User: The target is the mRNA interferase RelE/StbE from Bacillota, a member of a family of bacterial toxins that cleave messenger RNA. Where does the 94-residue minibinder sit on it?
Target sequence: MNSGYKLIYHKEAVKYLSKQETAVQQRIAQGLIGLLSSPPVGDIRPMKGFDGLYRLRVGSNRIIFEINNKEKMIYIRAIGSRGDIYK
Starting binder sequence: MSRAELKQYLRDLRRERREKRRYLRRLQKLLRAHIASGGGAIWKEIARVIQSDAKTPEEAEYDLKLEIALTKNQIIILTILIQQTKDAIAALAQ

The two are predicted to dock like this:
């Protein structure tokens, strides 16, 4: 269920979301809800070379996120398609 | 979680979604007024409402559009969580 964590979005992630079709926004939302589980669920990979940074795959989209366990926050740094994801 | 705890969580989720929906309507009204006024009249109020560091009417409009998009996403998430919580409550009734 809810882990007590909050999702905090960088502006560029929100910009990408706003451009997507409703169905894509809903699929991304479902993936983001998985991050709020205890433990987090989804196709999650650590980012090579970046401690504390992770990638969640949702279909053709990638969500780059950072976990702050002390503050119970998950920072959504970027959302984008494969190959186009920048921080 | 107990059934009582799930029911309380569901009430909290529904309250939060109502508050977000009210906030979204307020933001959309501000955006319409901002555009209708040509931008100069209310952009500082917009920046205050969304807690933006905007310095121009154009920056305030950009930040307001992002806040609207974020709020819509939050409502989608709350809607899914509400359904999941309802399903969990139903499962305990078996």
């Amino acid at each position: 269920m809810n882990s007590g964590y909050k999702l905090i979005y960088h502006k560029e992630a929100v910009k990408y979301l706003s451009k997507q079709e409703t169905a894509v926004q809903q699929r991304i939302a479902q993936g983001l809800i998985g991050l709020l589980s205890s433990p987090p669920v989804g196709d999650i990979r650590p980012m090579k070379g970046f401690d504390g940074l992770y990638r969640l795959r949702v279909g053709s989209n990638r969500i780059i996120f950072e976990i702050n366990n002390k503050e119970k926050m998950i920072y959504i740094r970027a959302i984008g398609s494969r190959g186009d994801i920048y921080k | 979680m107990s059934r009582a705890e799930l029911k309380q969580y569901l009430r909290d989720l529904r309250r939060e979604r109502r508050e977000k929906r009210r906030y979204l309507r307020r933001l959309q009204k501000l955006l319409r007024a901002h555009i209708a006024s040509g931008g100069g009249a209310i952009w500082k109020e917009i920046a205050r409402v969304i807690q933006s560091d905007a310095k121009t009417p154009e920056e305030a409009e950009y930040d307001l559009k992002l806040e609207i998009a974020l709020t819509k996403n939050q409502i989608i998430i709350l809607t899914i969580l509400i359904q999941q919580t309802k399903d969990a409550i139903a499962a305990l009734a078996q």

Model: The site is a mostly helical face of the target, running from Lys11 to Leu36, with Tyr9 on a neighbouring strand. The binder lays its third helix along it, and binder Asp63 forms a salt bridge with target Lys11. All structures and outcomes here come from a computational model, so they are plausible predictions that remain unverified.

User: Call the best design so far the template, with each mutant made from it. Binder Leu81 rests against target Ile33. Is predicted binding gained or reduced with Leu81→Val?

Model: Reduced, so the starting design remains the template. Valine still touches Ile33, but it is shorter and branches next to the backbone, which may suit this helical position less well.

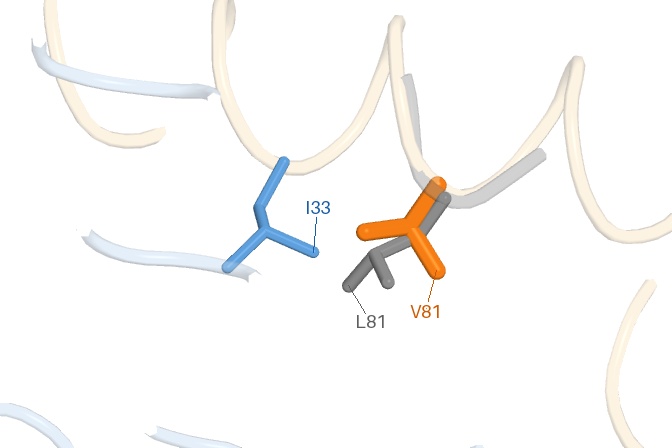
Leu81→Val beside target Ile33, with the old side chain in gray, the new one in orange and the target in blue. These views use one predicted model apiece and draw its polar contacts as dashes; a bond that most other predictions lack is treated as absent in the text.

User: Binder Gln74, in the third helix, has no steady contact with the target. Does Gln74→Glu make the binder less effective in the model?

Model: No, it is predicted to be more effective, and Glu74 joins the template. The glutamate makes no steady contact either, and binder Asn73 stops packing against target Tyr9. The contacts do not explain the gain.

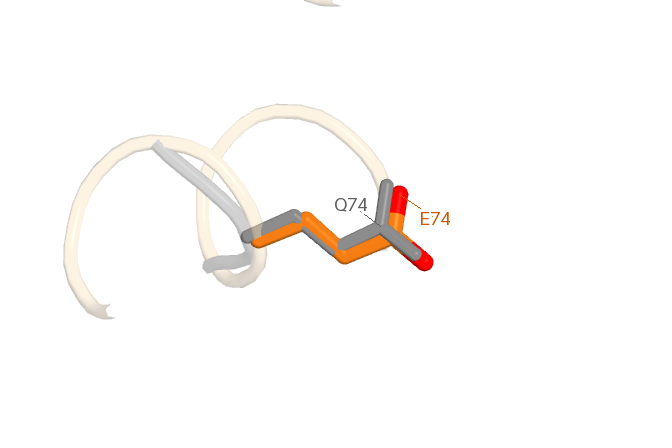
Gln74→Glu, with no target residue close enough to draw.

User: Binder Lys55 in a loop and Ile89 in the third helix both lack lasting target contacts. My colleague expects Lys55→Glu/Ile89→Leu to bind more poorly than the template. Is that so?

Model: Yes, the prediction agrees, and the pair is dropped. Neither new residue engages the target. The charge reversal or the reshaped side chain might affect the binder's own fold, but their effects cannot be separated.

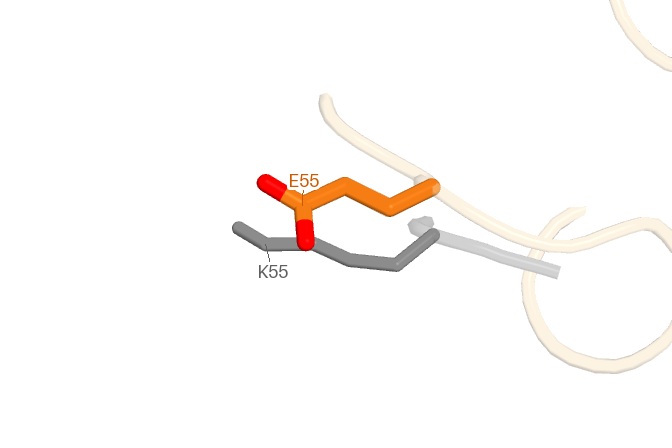
The Lys55→Glu substitution, with no target residue within drawing range.

User: Binder Ile80 lies against target Ala29, Gln30 and Ile33. Does computed binding rise or fall with Ile80→Phe?

Model: It falls steeply, so Ile80 stays. Phenylalanine keeps Gln30 and Ile33 but loses Ala29. A broad, rigid ring probably fits this stretch of the target helix less well than a compact aliphatic group.

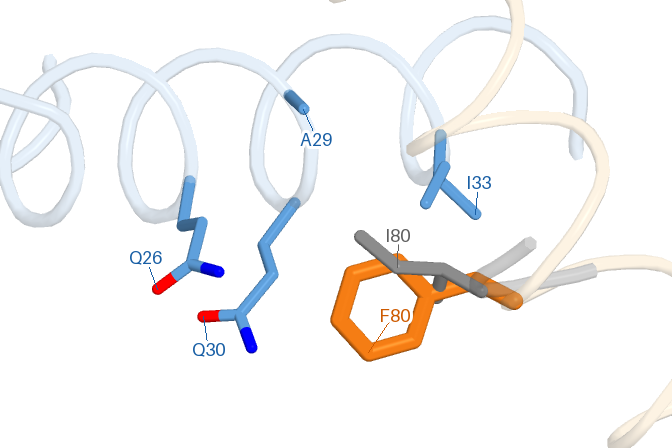
Ile80→Phe with target Gln26, Ala29, Gln30 and Ile33.

User: Binder Leu81 contacts target Ile33, while binder Gln84 only grazes Gln30 and Ile33. Does Leu81→His/Gln84→Leu weaken predicted binding?

Model: Yes, greatly, and the template is unchanged. The model cannot place this mutant on the target with confidence, so there are no new contacts to interpret. Either the polar ring at 81 or the loss of the amide at 84 could be responsible.

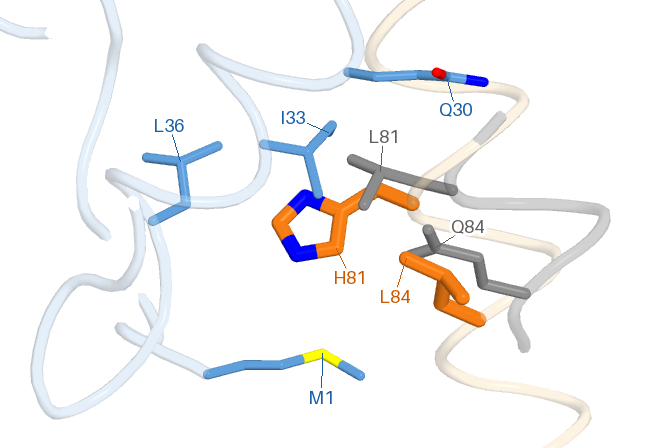
Leu81→His/Gln84→Leu with target Met1, Gln30, Ile33 and Leu36.

User: Binder Asn73 hydrogen-bonds to target Tyr9 and touches Leu17. Is my colleague right to expect poorer binding from Asn73→Tyr?

Model: No, predicted binding is stronger, and Tyr73 is carried forward. The hydrogen bond to Tyr9 goes, but the tyrosine packs against target Tyr9, Leu17, Gln25, Ala29 and Leu32, and hydrogen-bonds to the backbone of Gln25 and Ala29. It appears to fill a largely hydrophobic pocket that the small, polar asparagine leaves mostly empty.

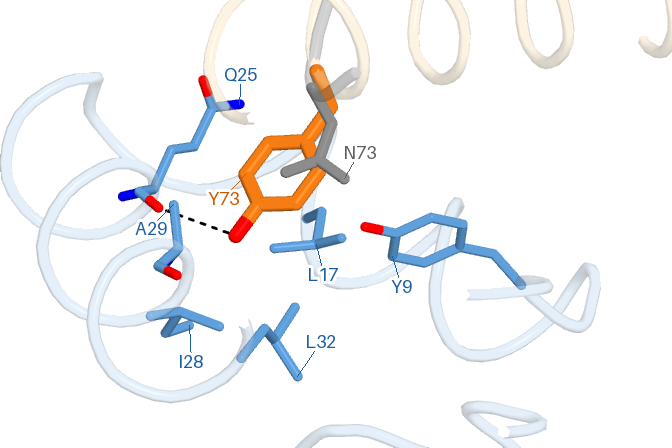
Asn73→Tyr among target Tyr9, Leu17, Gln25, Ile28, Ala29 and Leu32.

User: Binder Leu66 leans on target Lys11 and Lys15, and binder Leu81 on Ile33. Is modelled binding gained or reduced with Leu66→Ile/Leu81→Phe?

Model: Much reduced, and both substitutions are discarded. No reliable bound arrangement emerges. Both residues remain hydrophobic, so shape is a likely cause, though it could be the shifted branch at 66, the bulky ring at 81 or both.

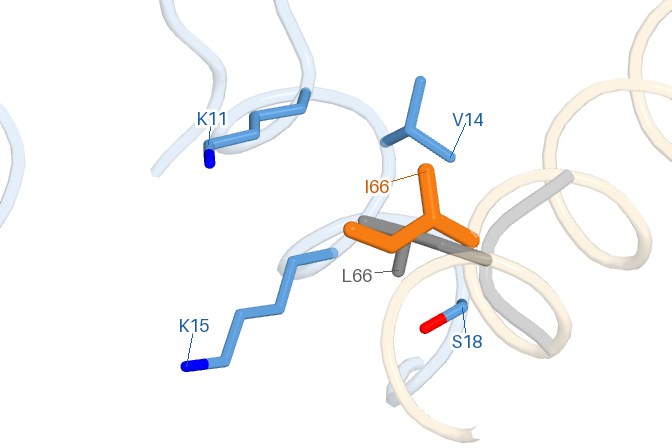
The Leu66→Ile substitution with target Lys11, Val14, Lys15 and Ser18.

User: Binder Asp53 sits in a loop without a stable target contact. Does Asp53→Glu render the binder less effective?

Model: No, it is predicted to be about equally effective, so the template keeps Asp53. Glutamate preserves the charge and also stays off the target, which probably leaves the interface little to respond to.

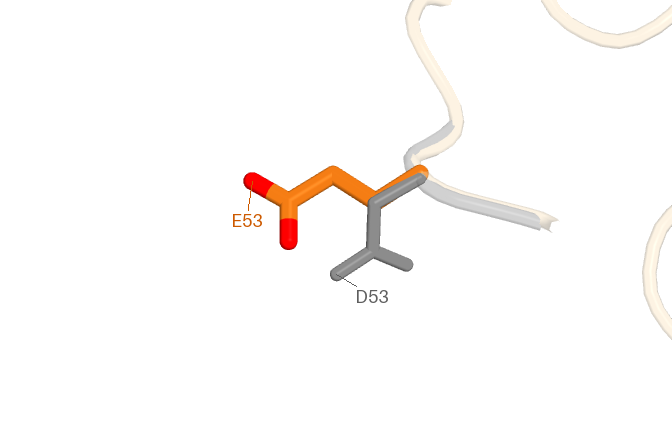
Asp53→Glu, with no target residue near enough to show.

User: Binder Tyr73 occupies the pocket and bonds to the backbone of target Gln25 and Ala29, while binder Leu81 touches Ile33. My colleague suspects that Tyr73→Phe/Leu81→Gln binds more poorly. Does the model agree?

Model: No, it predicts stronger binding, and both substitutions enter the template. Phe73 gives up the hydrogen bonds, keeps the packing partners and adds target Ile28. Gln81 still lies against Ile33, and binder Ile76 picks up target Gln26. The pocket may prefer a wholly nonpolar ring, or glutamine may suit the edge of the site; neither substitution can take the credit alone.

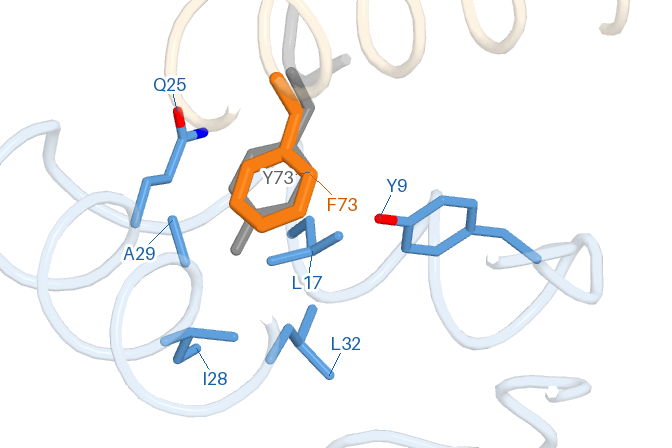
The Tyr73→Phe substitution among target Tyr9, Leu17, Gln25, Ile28, Ala29 and Leu32.

User: The binder's Met1 touches the target's own Met1. Is predicted binding gained or reduced with Met1→Tyr?

Model: Neither; it is essentially unchanged, and the methionine stays. Tyrosine meets the same target residue. Chain ends tend to be flexible, so this contact may depend little on the side chain.

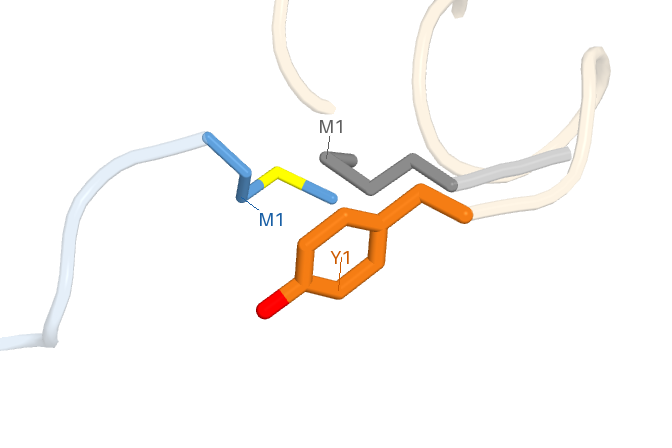
Binder Met1→Tyr beside target Met1.

User: Binder Ile77 contacts target Ala29 and Ile33. Does Ile77→Phe make the binder less effective in the model?

Model: No, predicted binding is about the same, and Ile77 is retained. The ring keeps both partners and extends to target Leu7, Leu32 and Leu36, while binder Ile80 gains target Gln26. This hydrophobic patch seems to have room for a ring, but touching more residues brings no clear benefit.

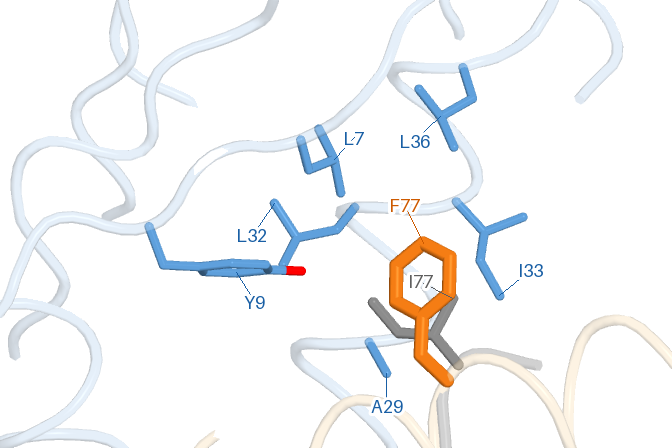
Ile77→Phe with target Leu7, Tyr9, Ala29, Leu32, Ile33 and Leu36.

User: Binder Leu70 covers target Tyr9 and Val14, and binder Glu74 just brushes Tyr9. Is it true, as my colleague thinks, that Leu70→Val/Glu74→Ile binds more poorly?

Model: Yes, far more poorly by prediction, so the template stands. Val70 keeps both partners and Ile74 now packs against Tyr9, so no lost contact accounts for it. Valine may fill the space less snugly, removing the glutamate may undo its earlier benefit, or two β-branched residues may weaken the helix.

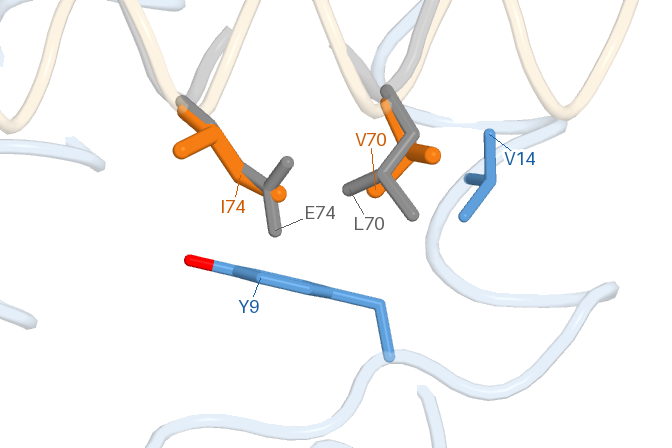
Leu70→Val/Glu74→Ile with target Tyr9 and Val14.

User: Back to binder Ile77, against target Ala29 and Ile33. Does computed binding rise or fall with Ile77→Leu?

Model: It holds roughly level, and the template keeps isoleucine. Leucine retains Ile33 but loses Ala29. Together with the phenylalanine mutant, this suggests that the position accepts hydrophobic side chains of several shapes.

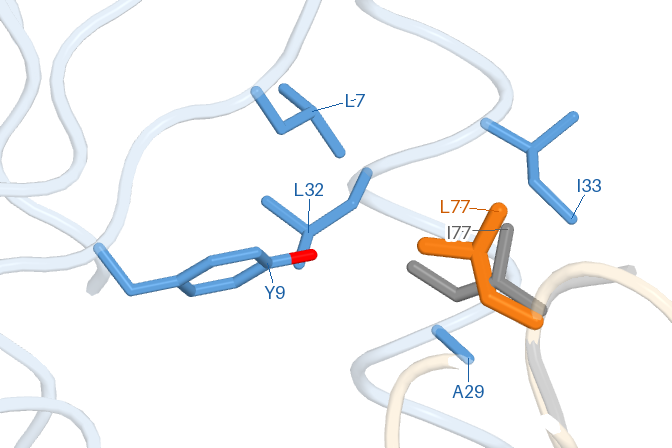
Ile77→Leu with target Leu7, Tyr9, Ala29, Leu32 and Ile33.

User: Binder Ile76 rests on target Gln26. Does Ile76→Met weaken predicted binding?

Model: No, the mutant does about as well as the template, which keeps Ile76. Methionine spreads across target Gln25, Gln26 and Ala29. This surface is fairly polar, so covering more of it with a flexible hydrophobic chain may offer little.

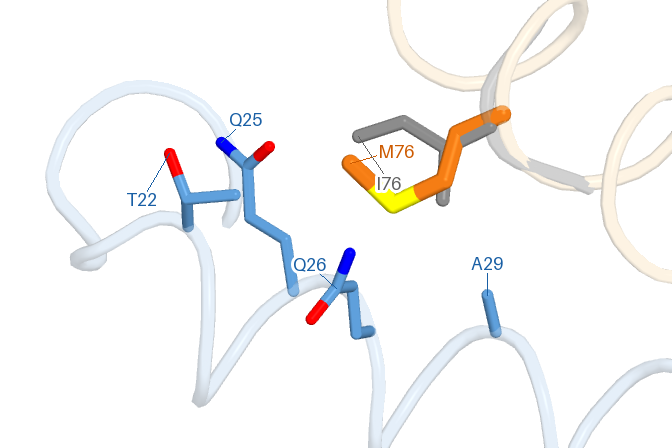
Ile76→Met with target Thr22, Gln25, Gln26 and Ala29.

User: Binder Phe73 contacts target Tyr9, Leu17, Gln25, Ile28, Ala29 and Leu32, and binder Ile76 contacts Gln26. My colleague expects poorer binding from Phe73→Val/Ile76→Val. Is that the prediction?

Model: Yes, by a wide margin, and neither substitution is kept. Val73 reaches only Leu17, and Val76 loses Gln26 and merely skims Ala29. Emptying the pocket is a likely cause, consistent with the gain from asparagine to tyrosine, though the shorter residue at 76 may contribute.

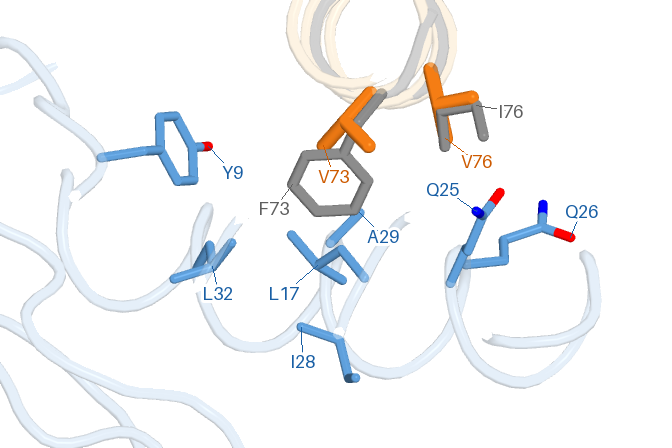
Phe73→Val/Ile76→Val with target Tyr9, Leu17, Gln25, Gln26, Ile28, Ala29 and Leu32.

User: Binder Ala69 sits against target Ser18, and binder Phe73 fills the pocket. Is modelled binding gained or reduced with Ala69→Met/Phe73→Tyr?

Model: Sharply reduced, so Ala69 and Phe73 remain. Met69 still touches Ser18, and Tyr73 regains its backbone hydrogen bonds but loses target Ile28. Binder Ile77 gains target Leu32, while binder Ile76 and Ile80 lose target Gln26 and Gln30 respectively. Since tyrosine serves well in an earlier template, methionine crowding Ser18 and shifting the helix is a plausible cause, but this pair does not isolate it.

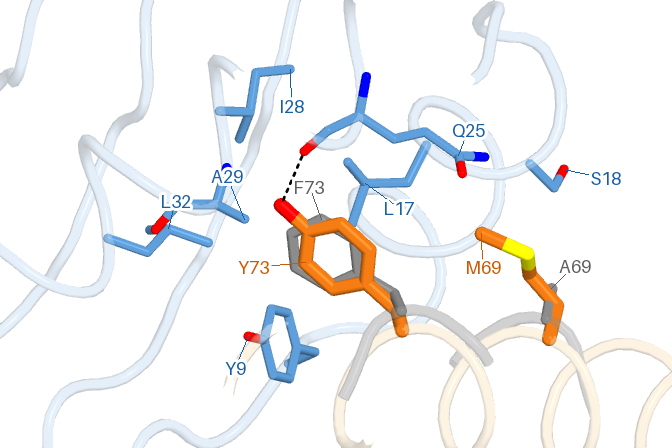
Ala69→Met/Phe73→Tyr with target Tyr9, Leu17, Ser18, Gln25, Ile28, Ala29 and Leu32.

User: Binder Gln51 is a loop residue with no persistent target contact. Does Gln51→Gly render the binder less effective?

Model: No, predicted binding is comparable, and Gln51 stays. Glycine makes no steady contact either, and the loop presumably tolerates the extra flexibility.

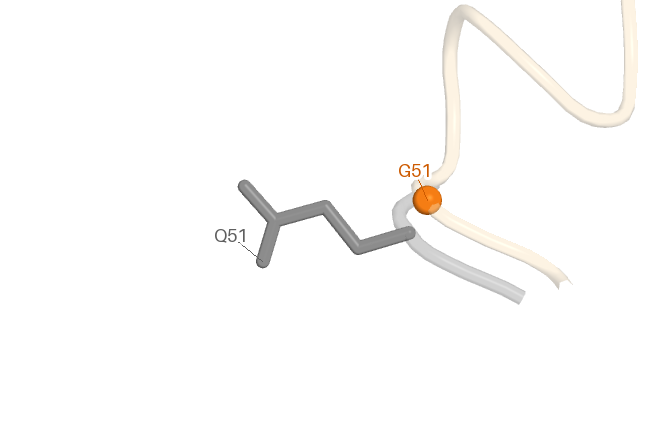
Gln51→Gly, with no target residue close enough to appear.

User: Which design is best overall, and what does this target want from a binder?

Model: The best carries Asn73→Phe/Gln74→Glu/Leu81→Gln. It is predicted to bind far better than the starting design, with a confidently modelled interface.
Final binder sequence: MSRAELKQYLRDLRRERREKRRYLRRLQKLLRAHIASGGGAIWKEIARVIQSDAKTPEEAEYDLKLEIALTKFEIIILTIQIQQTKDAIAALAQ

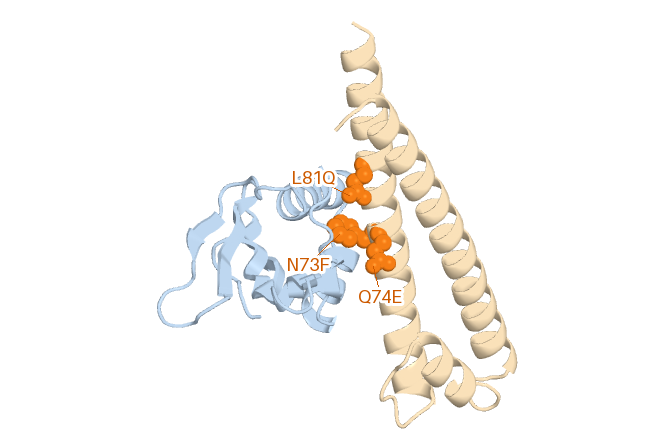
The whole final complex, with the target in pale blue, the binder in pale orange and the side chains that differ from the start as orange spheres.

The predictions favor a helix with an aromatic ring at binder position 73, filling the pocket formed by target Tyr9, Leu17, Gln25, Ile28, Ala29 and Leu32. Tyrosine improves on asparagine, and the best design uses phenylalanine, so the hydroxyl appears dispensable.

On one side of that anchor, the favored design keeps Asp63 paired with target Lys11, Leu66 against Lys11, Val14 and Lys15, a small Ala69 against Ser18, and Leu70 over Tyr9 and Val14. The evidence for keeping 66, 69 and 70 comes only from double mutants, and Asp63 is never varied. On the other side, binder position 76 accepts isoleucine or methionine, 77 accepts isoleucine, leucine or phenylalanine, and 80 prefers isoleucine against target Gln30 and Ile33. Glutamate is favored at 74 for reasons the contacts leave open, and glutamine at 81 succeeds alongside Phe73.

The predictions argue against phenylalanine at 80 and valine at 81. They also advise caution with a small residue at 73, a large one at 69, β-branching at 66, 70 or 74, and rings at 81, each seen in a pair that fares much worse. Extra contacts from 76 or 77 bring no clear predicted gain, while changes away from the target can still matter.